Student: The target is archaeoflavoprotein AfpA from the Asgard group: MALKICWGITGAGDYLLETFNVMKEVKQKFNAKITVIISEQGVFVLKWYKMLDDIKTEFEDVRIEKGPNIPFIVGPLQTGAYKFFFVSPLSGNSTAKAAYGIADSLITNAIAQTMKGGIPVYVYPVDQKAGEFTTILPDGKKLNLKSRKLDLEIVEKLRKMEGIFILSHPNEIIKVVEELI

The starting antibody Fv, numbered sequentially along each chain, is: VH: DVQLQESGPSLVKPSQTLSLTCSVTGDSVYRTKLSWIRKFPGNRLEYMGYVFLARNKYYNPSLKSRISITRDTSKNQYYLDLNSVTTEDTATYYCANPGLRYWGQGTLVTVSA VL: DIVLTQSPATLSVTPGNSVSLSCRASQSIGKLLHWYQQKSHESPRLLIKFATTLLSGIPSRFSGSGSGTDFTLSINSVETEDFGMYFCQQKNSLPHTFGGGTKLEIK

Computed backbone of the complex, before any changes:
Amino acid sequence: MALKICWGITGAGDYLLETFNVMKEVKQKFNAKITVIISEQGVFVLKWYKMLDDIKTEFEDVRIEKGPNIPFIVGPLQTGAYKFFFVSPLSGNSTAKAAYGIADSLITNAIAQTMKGGIPVYVYPVDQKAGEFTTILPDGKKLNLKSRKLDLEIVEKLRKMEGIFILSHPNEIIKVVEELI
Amino acid sequence: DVQLQESGPSLVKPSQTLSLTCSVTGDSVYRTKLSWIRKFPGNRLEYMGYVFLARNKYYNPSLKSRISITRDTSKNQYYLDLNSVTTEDTATYYCANPGLRYWGQGTLVTVSA
Amino acid sequence: DIVLTQSPATLSVTPGNSVSLSCRASQSIGKLLHWYQQKSHESPRLLIKFATTLLSGIPSRFSGSGSGTDFTLSINSVETEDFGMYFCQQKNSLPHTFGGGTKLEIK
Repeated sequence: MALKICWGITGAGDYLLETFNVMKEVKQKFNAKITVIISEQGVFVLKWYKMLDDIKTEFEDVRIEKGPNIPFIVGPLQTGAYKFFFVSPLSGNSTAKAAYGIADSLITNAIAQTMKGGIPVYVYPVDQKAGEFTTILPDGKKLNLKSRKLDLEIVEKLRKMEGIFILSHPNEIIKVVEELI
Repeated sequence: DVQLQESGPSLVKPSQTLSLTCSVTGDSVYRTKLSWIRKFPGNRLEYMGYVFLARNKYYNPSLKSRISITRDTSKNQYYLDLNSVTTEDTATYYCANPGLRYWGQGTLVTVSA
Repeated sequence: DIVLTQSPATLSVTPGNSVSLSCRASQSIGKLLHWYQQKSHESPRLLIKFATTLLSGIPSRFSGSGSGTDFTLSINSVETEDFGMYFCQQKNSLPHTFGGGTKLEIK
């Protein structure tokens, strides 16, 4: 049976290209079947970075949110049909929803129900760094941003939840797969 | 670094349940995926299964429903139960981390009347 | 289940000579193959992961090659501590089956 992986994309640009490249490498190296699920805001961000077509070209199974249970993905995730569930990037808004049990979107519902099934979820929250940091806009310009104390507190709340594993960088995804297959 | 050590009885009678414990040190049990592997006389290795978290489990179909792998996070321990054993279950049993980089020293279990 | 066939079953070698051990898979497994060494009364030791990647701390005289169905473990200039059993394992499909082993012994 082929290795099945689910990749969730929410509405943040942080390390979006890096995650895409890692997931391509994972598909090739492990002969993996990757289902991509994209939140409504994820679609907007992917279009803004001109990456939506790249995602659809590279991955055969791309599902775009129409509601918290649409398209169908939660049952297979919750029962362990997917060996891995990675959410990268996890936007600040989606991080807050996950930490506080708000499951009103496809990806936040997928996280909640996968956790209830006792299946691990690996996430890259974009707002996990203290202090100032630089992000690169789609036109190549740099934007300097500063973390809110609230954002860091929310990530720490999520880190303490059983079944959630915080990635410090998307490049950790390939190591996770290597160590756990 | 992770250290693993198997323990349990060295002799089990046919039709009984073989029960082994794997004790883990030097790693977080909440994040540890643990596999059981056995080596038969004649040097054949068999991957038996794994457990990670509460419900992320796999059992080799060759063992059917005889196998159960569980964990106790309060004791940093993992357990193998193999029901209805026969002499064909005589083997050295190993626990190992998910990448199979770290192995316990192994424990020989003989199934004999 | 994916069957891994190792050959030869036994390989006698004089220290200082080089050897190659074969592992063949019953279907393509890409590069999802590991190599282990097991000496008498010891646990298996992972030497090479994913067909070609040498683990830290393993001597550079060990190397791995191959992809798909045919894989080779090579030991350049065998040393006395290298004698023992060698196993391959595939990570393509559960159960992650092992080969039958090659015994490397002194000639």

Tutor: Every structure and binding effect here is a model's prediction, plausible but unmeasured.

Student: What do VH Y30D, R55I and N56F do together?

Tutor: They are expected to reduce affinity sharply. Originally, VH Y30 grazes target F165, VH R55 hydrogen-bonds to the target's K116 backbone, and VH N56 rests against target I119 and P120. Isoleucine cannot make that bond, but the mutant has no reliable pose, so the cause is uncertain.

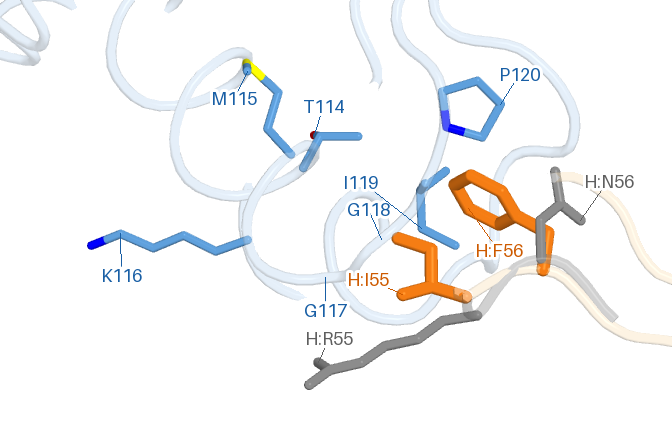
VH N56F and R55I overlaid on the earlier pose near target K116 to P120, with old side chains gray, new ones orange and target residues blue. Throughout, dashed lines are the polar contacts of just the one model drawn; only those that persist from model to model count as bonds in the text.

Student: What about VH Y30R, N56Y and P98R?

Tutor: Predicted affinity increases, making this the running best. In CDR-H3, VH R98 trades proline's contact with target L180 for a salt bridge to target E179. In CDR-H2, VH Y56 lies against target P120 and hydrogen-bonds to the G118 backbone. VH R30 makes no lasting contact. The pose also shifts, moving VH F52 from target P120 and F165 to L180, so no single substitution earns the credit.

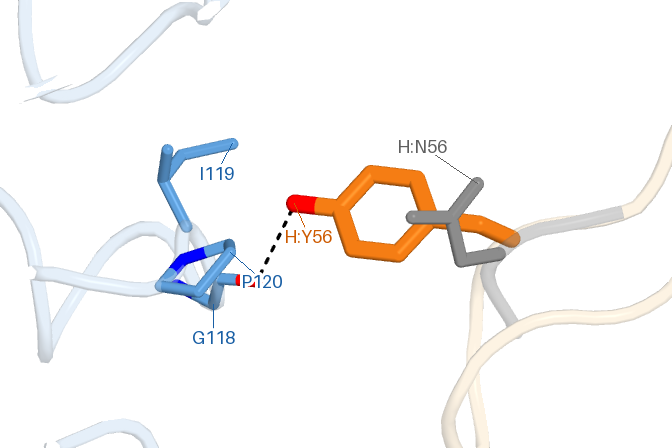
VH N56Y near target G118, I119 and P120, with the old binder overlaid on the new pose.

Student: And VH L53R, R98Y and G99L?

Tutor: That is a large predicted loss, with no trustworthy pose. VH L53 had covered target P120 and F165, a nonpolar patch that may suit arginine poorly. The VH R98 salt bridge becomes impossible, and leucine adds bulk where VH G99 skims target E178 and E179.

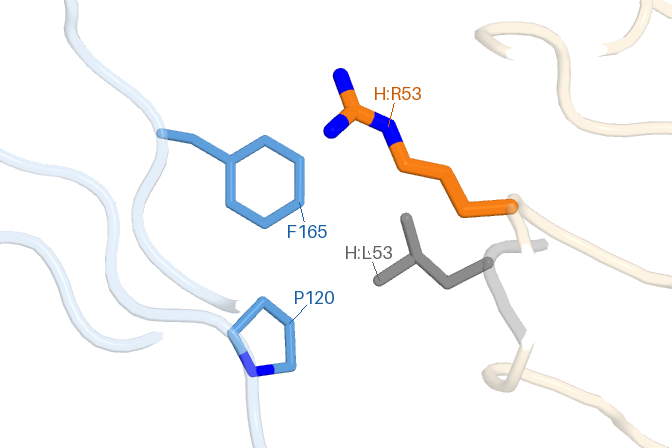
VH L53R beside target P120 and F165.

Student: Suppose we make VH R98P and G99S?

Tutor: The mutant ranks far lower and cannot be placed confidently. Proline gives up the salt bridge to target E179, yet the starting design accommodates it. That casts suspicion on serine too: the loop may need glycine's small size or flexibility.

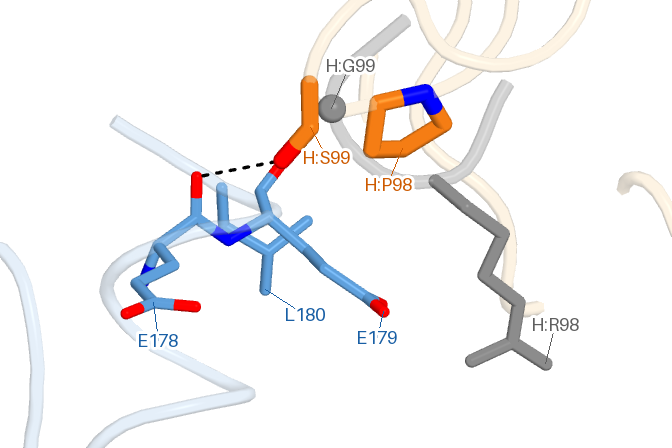
VH G99S and R98P near target E178, E179 and L180.

Student: How do VH K33R, VH Y56T and VL F50Y fare?

Tutor: Predicted binding is weaker. VH K33, in CDR-H1, hydrogen-bonds to the backbone of target L180 and I181. Arginine keeps only the L180 bond and approaches target K83, a possible repulsion. VH T56 touches target I119 but loses tyrosine's hydrogen bond. VL Y50, in CDR-L2, gains a bond to the target's E178 backbone while leaving target K29.

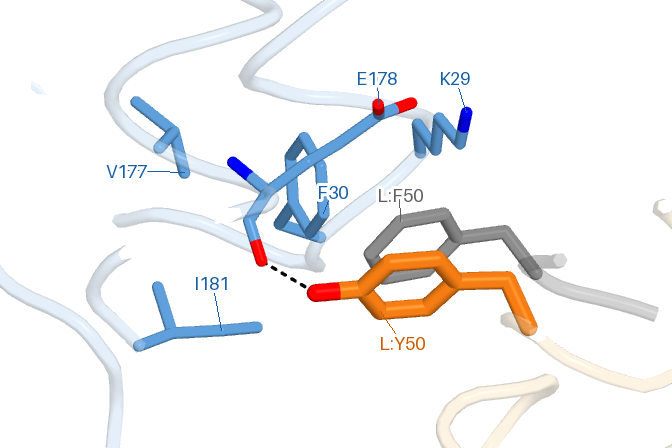
VL F50Y among target K29, F30, V177, E178 and I181.

Student: What happens with VH V29I, VH A54P and VL N92S?

Tutor: They are expected to enhance affinity, and join the running best. None of these positions steadily touches the target, before or after. However, VH F52 regains target P120 and F165, and VH Y56 now hydrogen-bonds to the target's K83 backbone. Proline might stiffen CDR-H2 helpfully, though that is an inference.

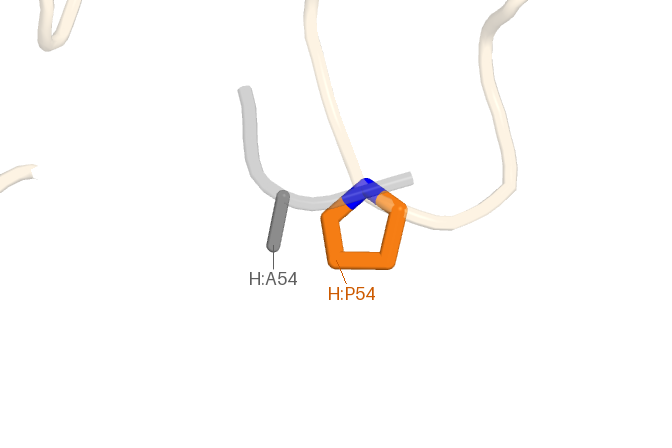
VH A54P, with no target residue close enough to draw.

Student: And VH L53W with R55H?

Tutor: Predicted affinity decreases. Tryptophan keeps leucine's contacts with target P120 and F165 and adds E162 and G163, while histidine loses arginine's contact with target G118. Nearby, VH F52 leaves target P120 and VH Y56 loses its hydrogen bond. The larger ring may displace useful neighbors.

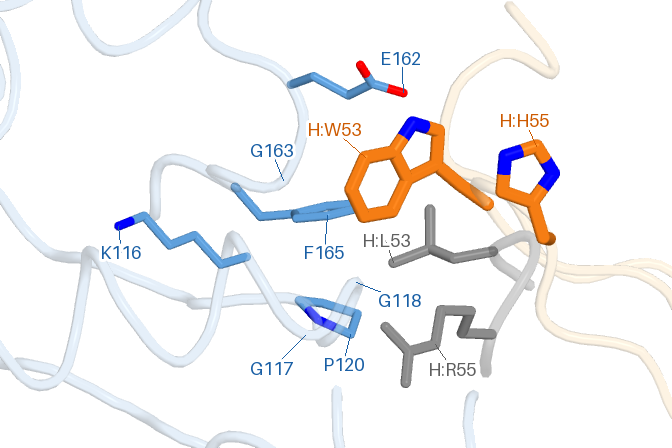
VH L53W and R55H near target K116 to G118, P120, E162, G163 and F165.

Student: What comes of VH Y56S and VL F50G?

Tutor: Predicted binding is much weaker. VH S56 only brushes target G118 and P120, where tyrosine reached K83. VL F50 had nestled among target K29, F30, E178 and I181, and glycine keeps none of those contacts. Removing both rings probably leaves two patches uncovered.

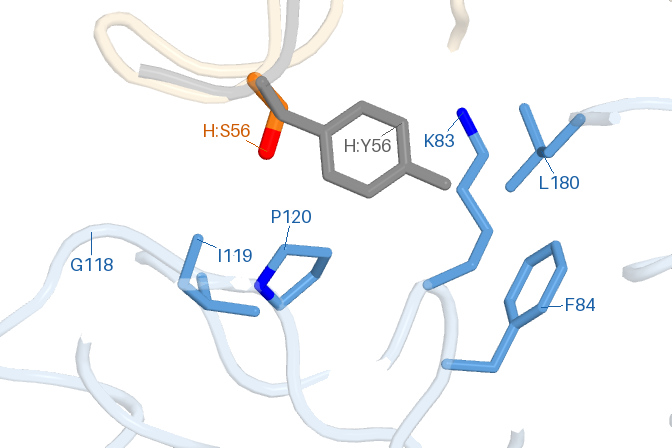
VH Y56S near target K83, F84, G118 to P120 and L180.

Student: How about VH S28D and R101K?

Tutor: This mutant ranks higher and becomes the running best. Neither position, in CDR-H1 and CDR-H3 respectively, holds a steady target contact with either side chain, so the contacts do not explain the gain.

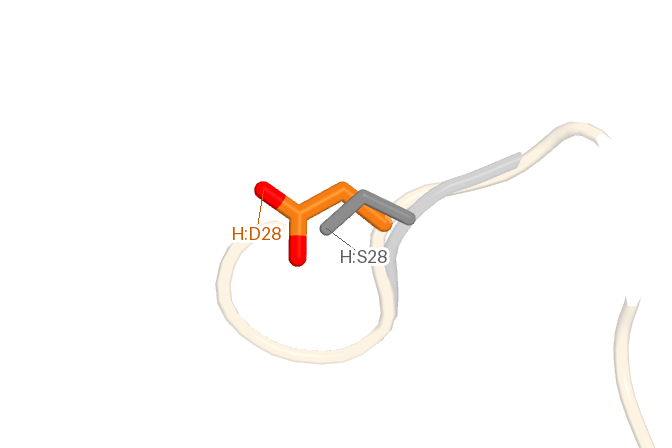
VH S28D, with no target residue within drawing range.

Student: What if we make VH F52M and Y56Q?

Tutor: Predicted affinity drops steeply. VH F52 spans target P120, F165 and L180, whereas methionine retains only L180. VH Q56 still meets target P120 but loses I119 and the K83 backbone bond. Flexible chains seem to cover this surface less well than rings.

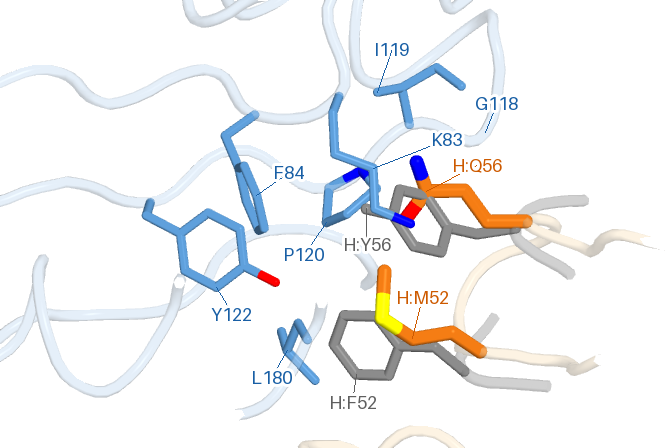
VH Y56Q and F52M near target K83, F84, G118 to P120, Y122 and L180.

Student: And VH F52Y with L53M?

Tutor: The pair gives a predicted loss. VH M53 touches target P120 as leucine did. VH Y52 keeps target L180 and hydrogen-bonds to Y122, but gives up P120 and F165. VL K91 also leaves target I181. The new bond apparently fails to repay the lost packing.

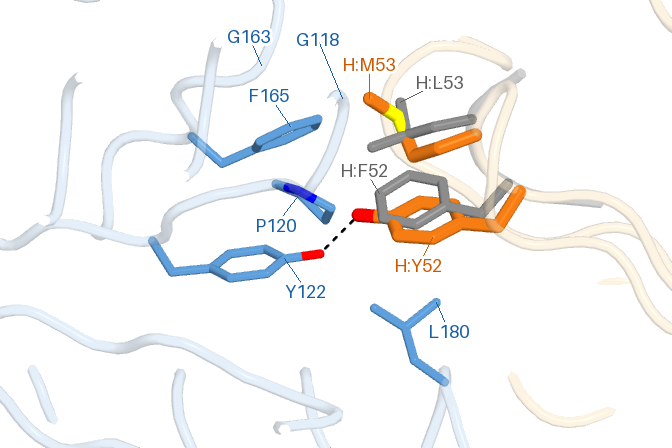
VH F52Y and L53M near target G118, P120, Y122, G163, F165 and L180.

Student: Where do VH F52I, VH Y56R and VL F50L rank?

Tutor: Far lower. VH I52 loses all of phenylalanine's steady contacts. VH R56 replaces tyrosine's hydrogen bond and packing with a positive charge near target K83, which is probably unfavorable. VL L50 keeps target K29, F30 and E178 but misses I181.

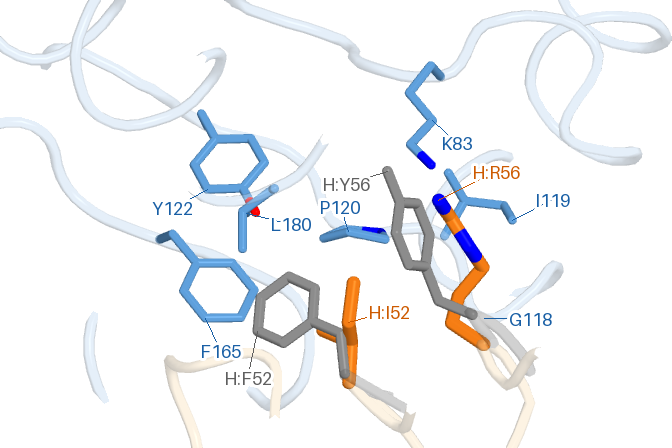
VH Y56R and F52I near target K83, G118 to P120, Y122, F165 and L180.

Student: What about VH L34V, VH Y56N and VL H96Y?

Tutor: They are expected to reduce affinity. VH position 34 makes no steady contact either way, and VL Y96 packs against target I181, which histidine only grazed. But VH N56 scarcely reaches target G118 and P120 and lacks tyrosine's hydrogen bond. VH K33 also loses its bond to target I181, although VH G99 and VL K91 gain bonds to the target backbone. Losing VH Y56 is a plausible cause.

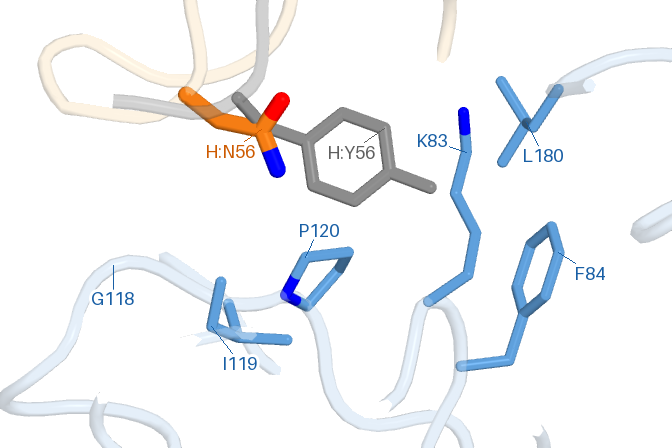
VH Y56N near target K83, F84, G118 to P120 and L180.

Student: And VH R30W with K33V?

Tutor: Predicted affinity falls greatly, and no dependable pose emerges. VH R30 only skims target F165, whereas VH K33 grips the target's L180 and I181 backbone. Valine cannot make those hydrogen bonds, so it is the likelier cause, though tryptophan's bulk could contribute.

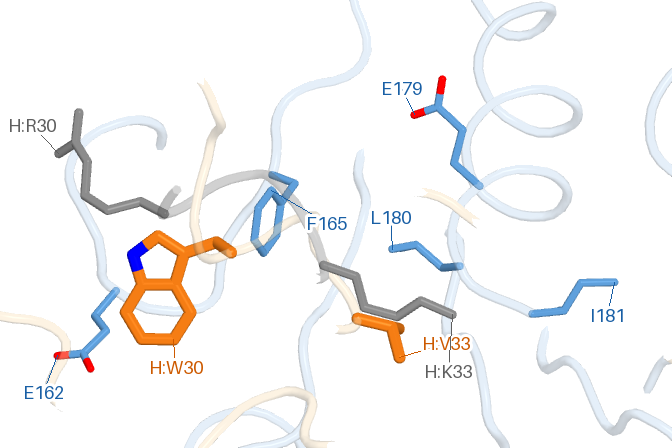
VH K33V and R30W near target E162, F165 and E179 to I181.

Student: Which design is best overall?

Tutor: The one carrying VH S28D, V29I, Y30R, A54P, N56Y, P98R and R101K, plus VL N92S. It ranks far above the start, with a confidently predicted interface: VH: DVQLQESGPSLVKPSQTLSLTCSVTGDDIRRTKLSWIRKFPGNRLEYMGYVFLPRYKYYNPSLKSRISITRDTSKNQYYLDLNSVTTEDTATYYCANRGLKYWGQGTLVTVSA VL: DIVLTQSPATLSVTPGNSVSLSCRASQSIGKLLHWYQQKSHESPRLLIKFATTLLSGIPSRFSGSGSGTDFTLSINSVETEDFGMYFCQQKSSLPHTFGGGTKLEIK

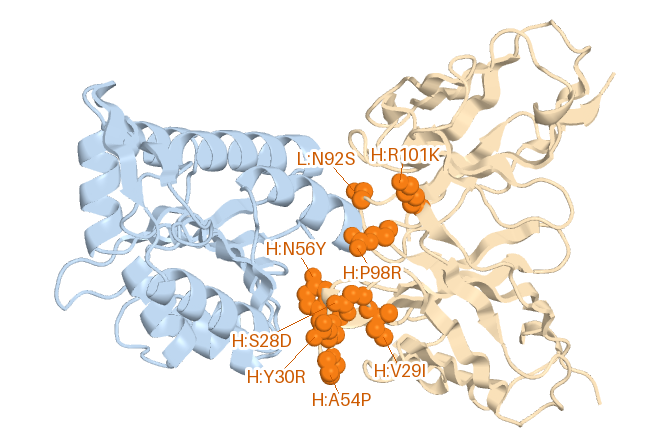
The final complex, target pale blue and binder pale orange, with side chains that differ from the start as orange spheres.

Student: So what does this target want from a binder?

Tutor: The predictions favor nonpolar cover over target P120, F165 and L180, shared by VH F52 and L53. Beside them, VH Y56 supplies a ring against target I119 and P120 and a hydrogen bond to the K83 backbone. VL F50 provides another ring among target K29, F30, E178 and I181, supported by VL L32 on F30 and VL K91 on I181.

At the target's C-terminal end, they favor positive side chains: VH K33 for the L180 and I181 backbone, VH R98 for E179, despite nearby K175, and VL K49 for E178.

They disfavor replacing those rings, enlarging VH L53 or G99, and bringing arginine near target K83. Since every mutant combines substitutions, each individual preference remains an inference.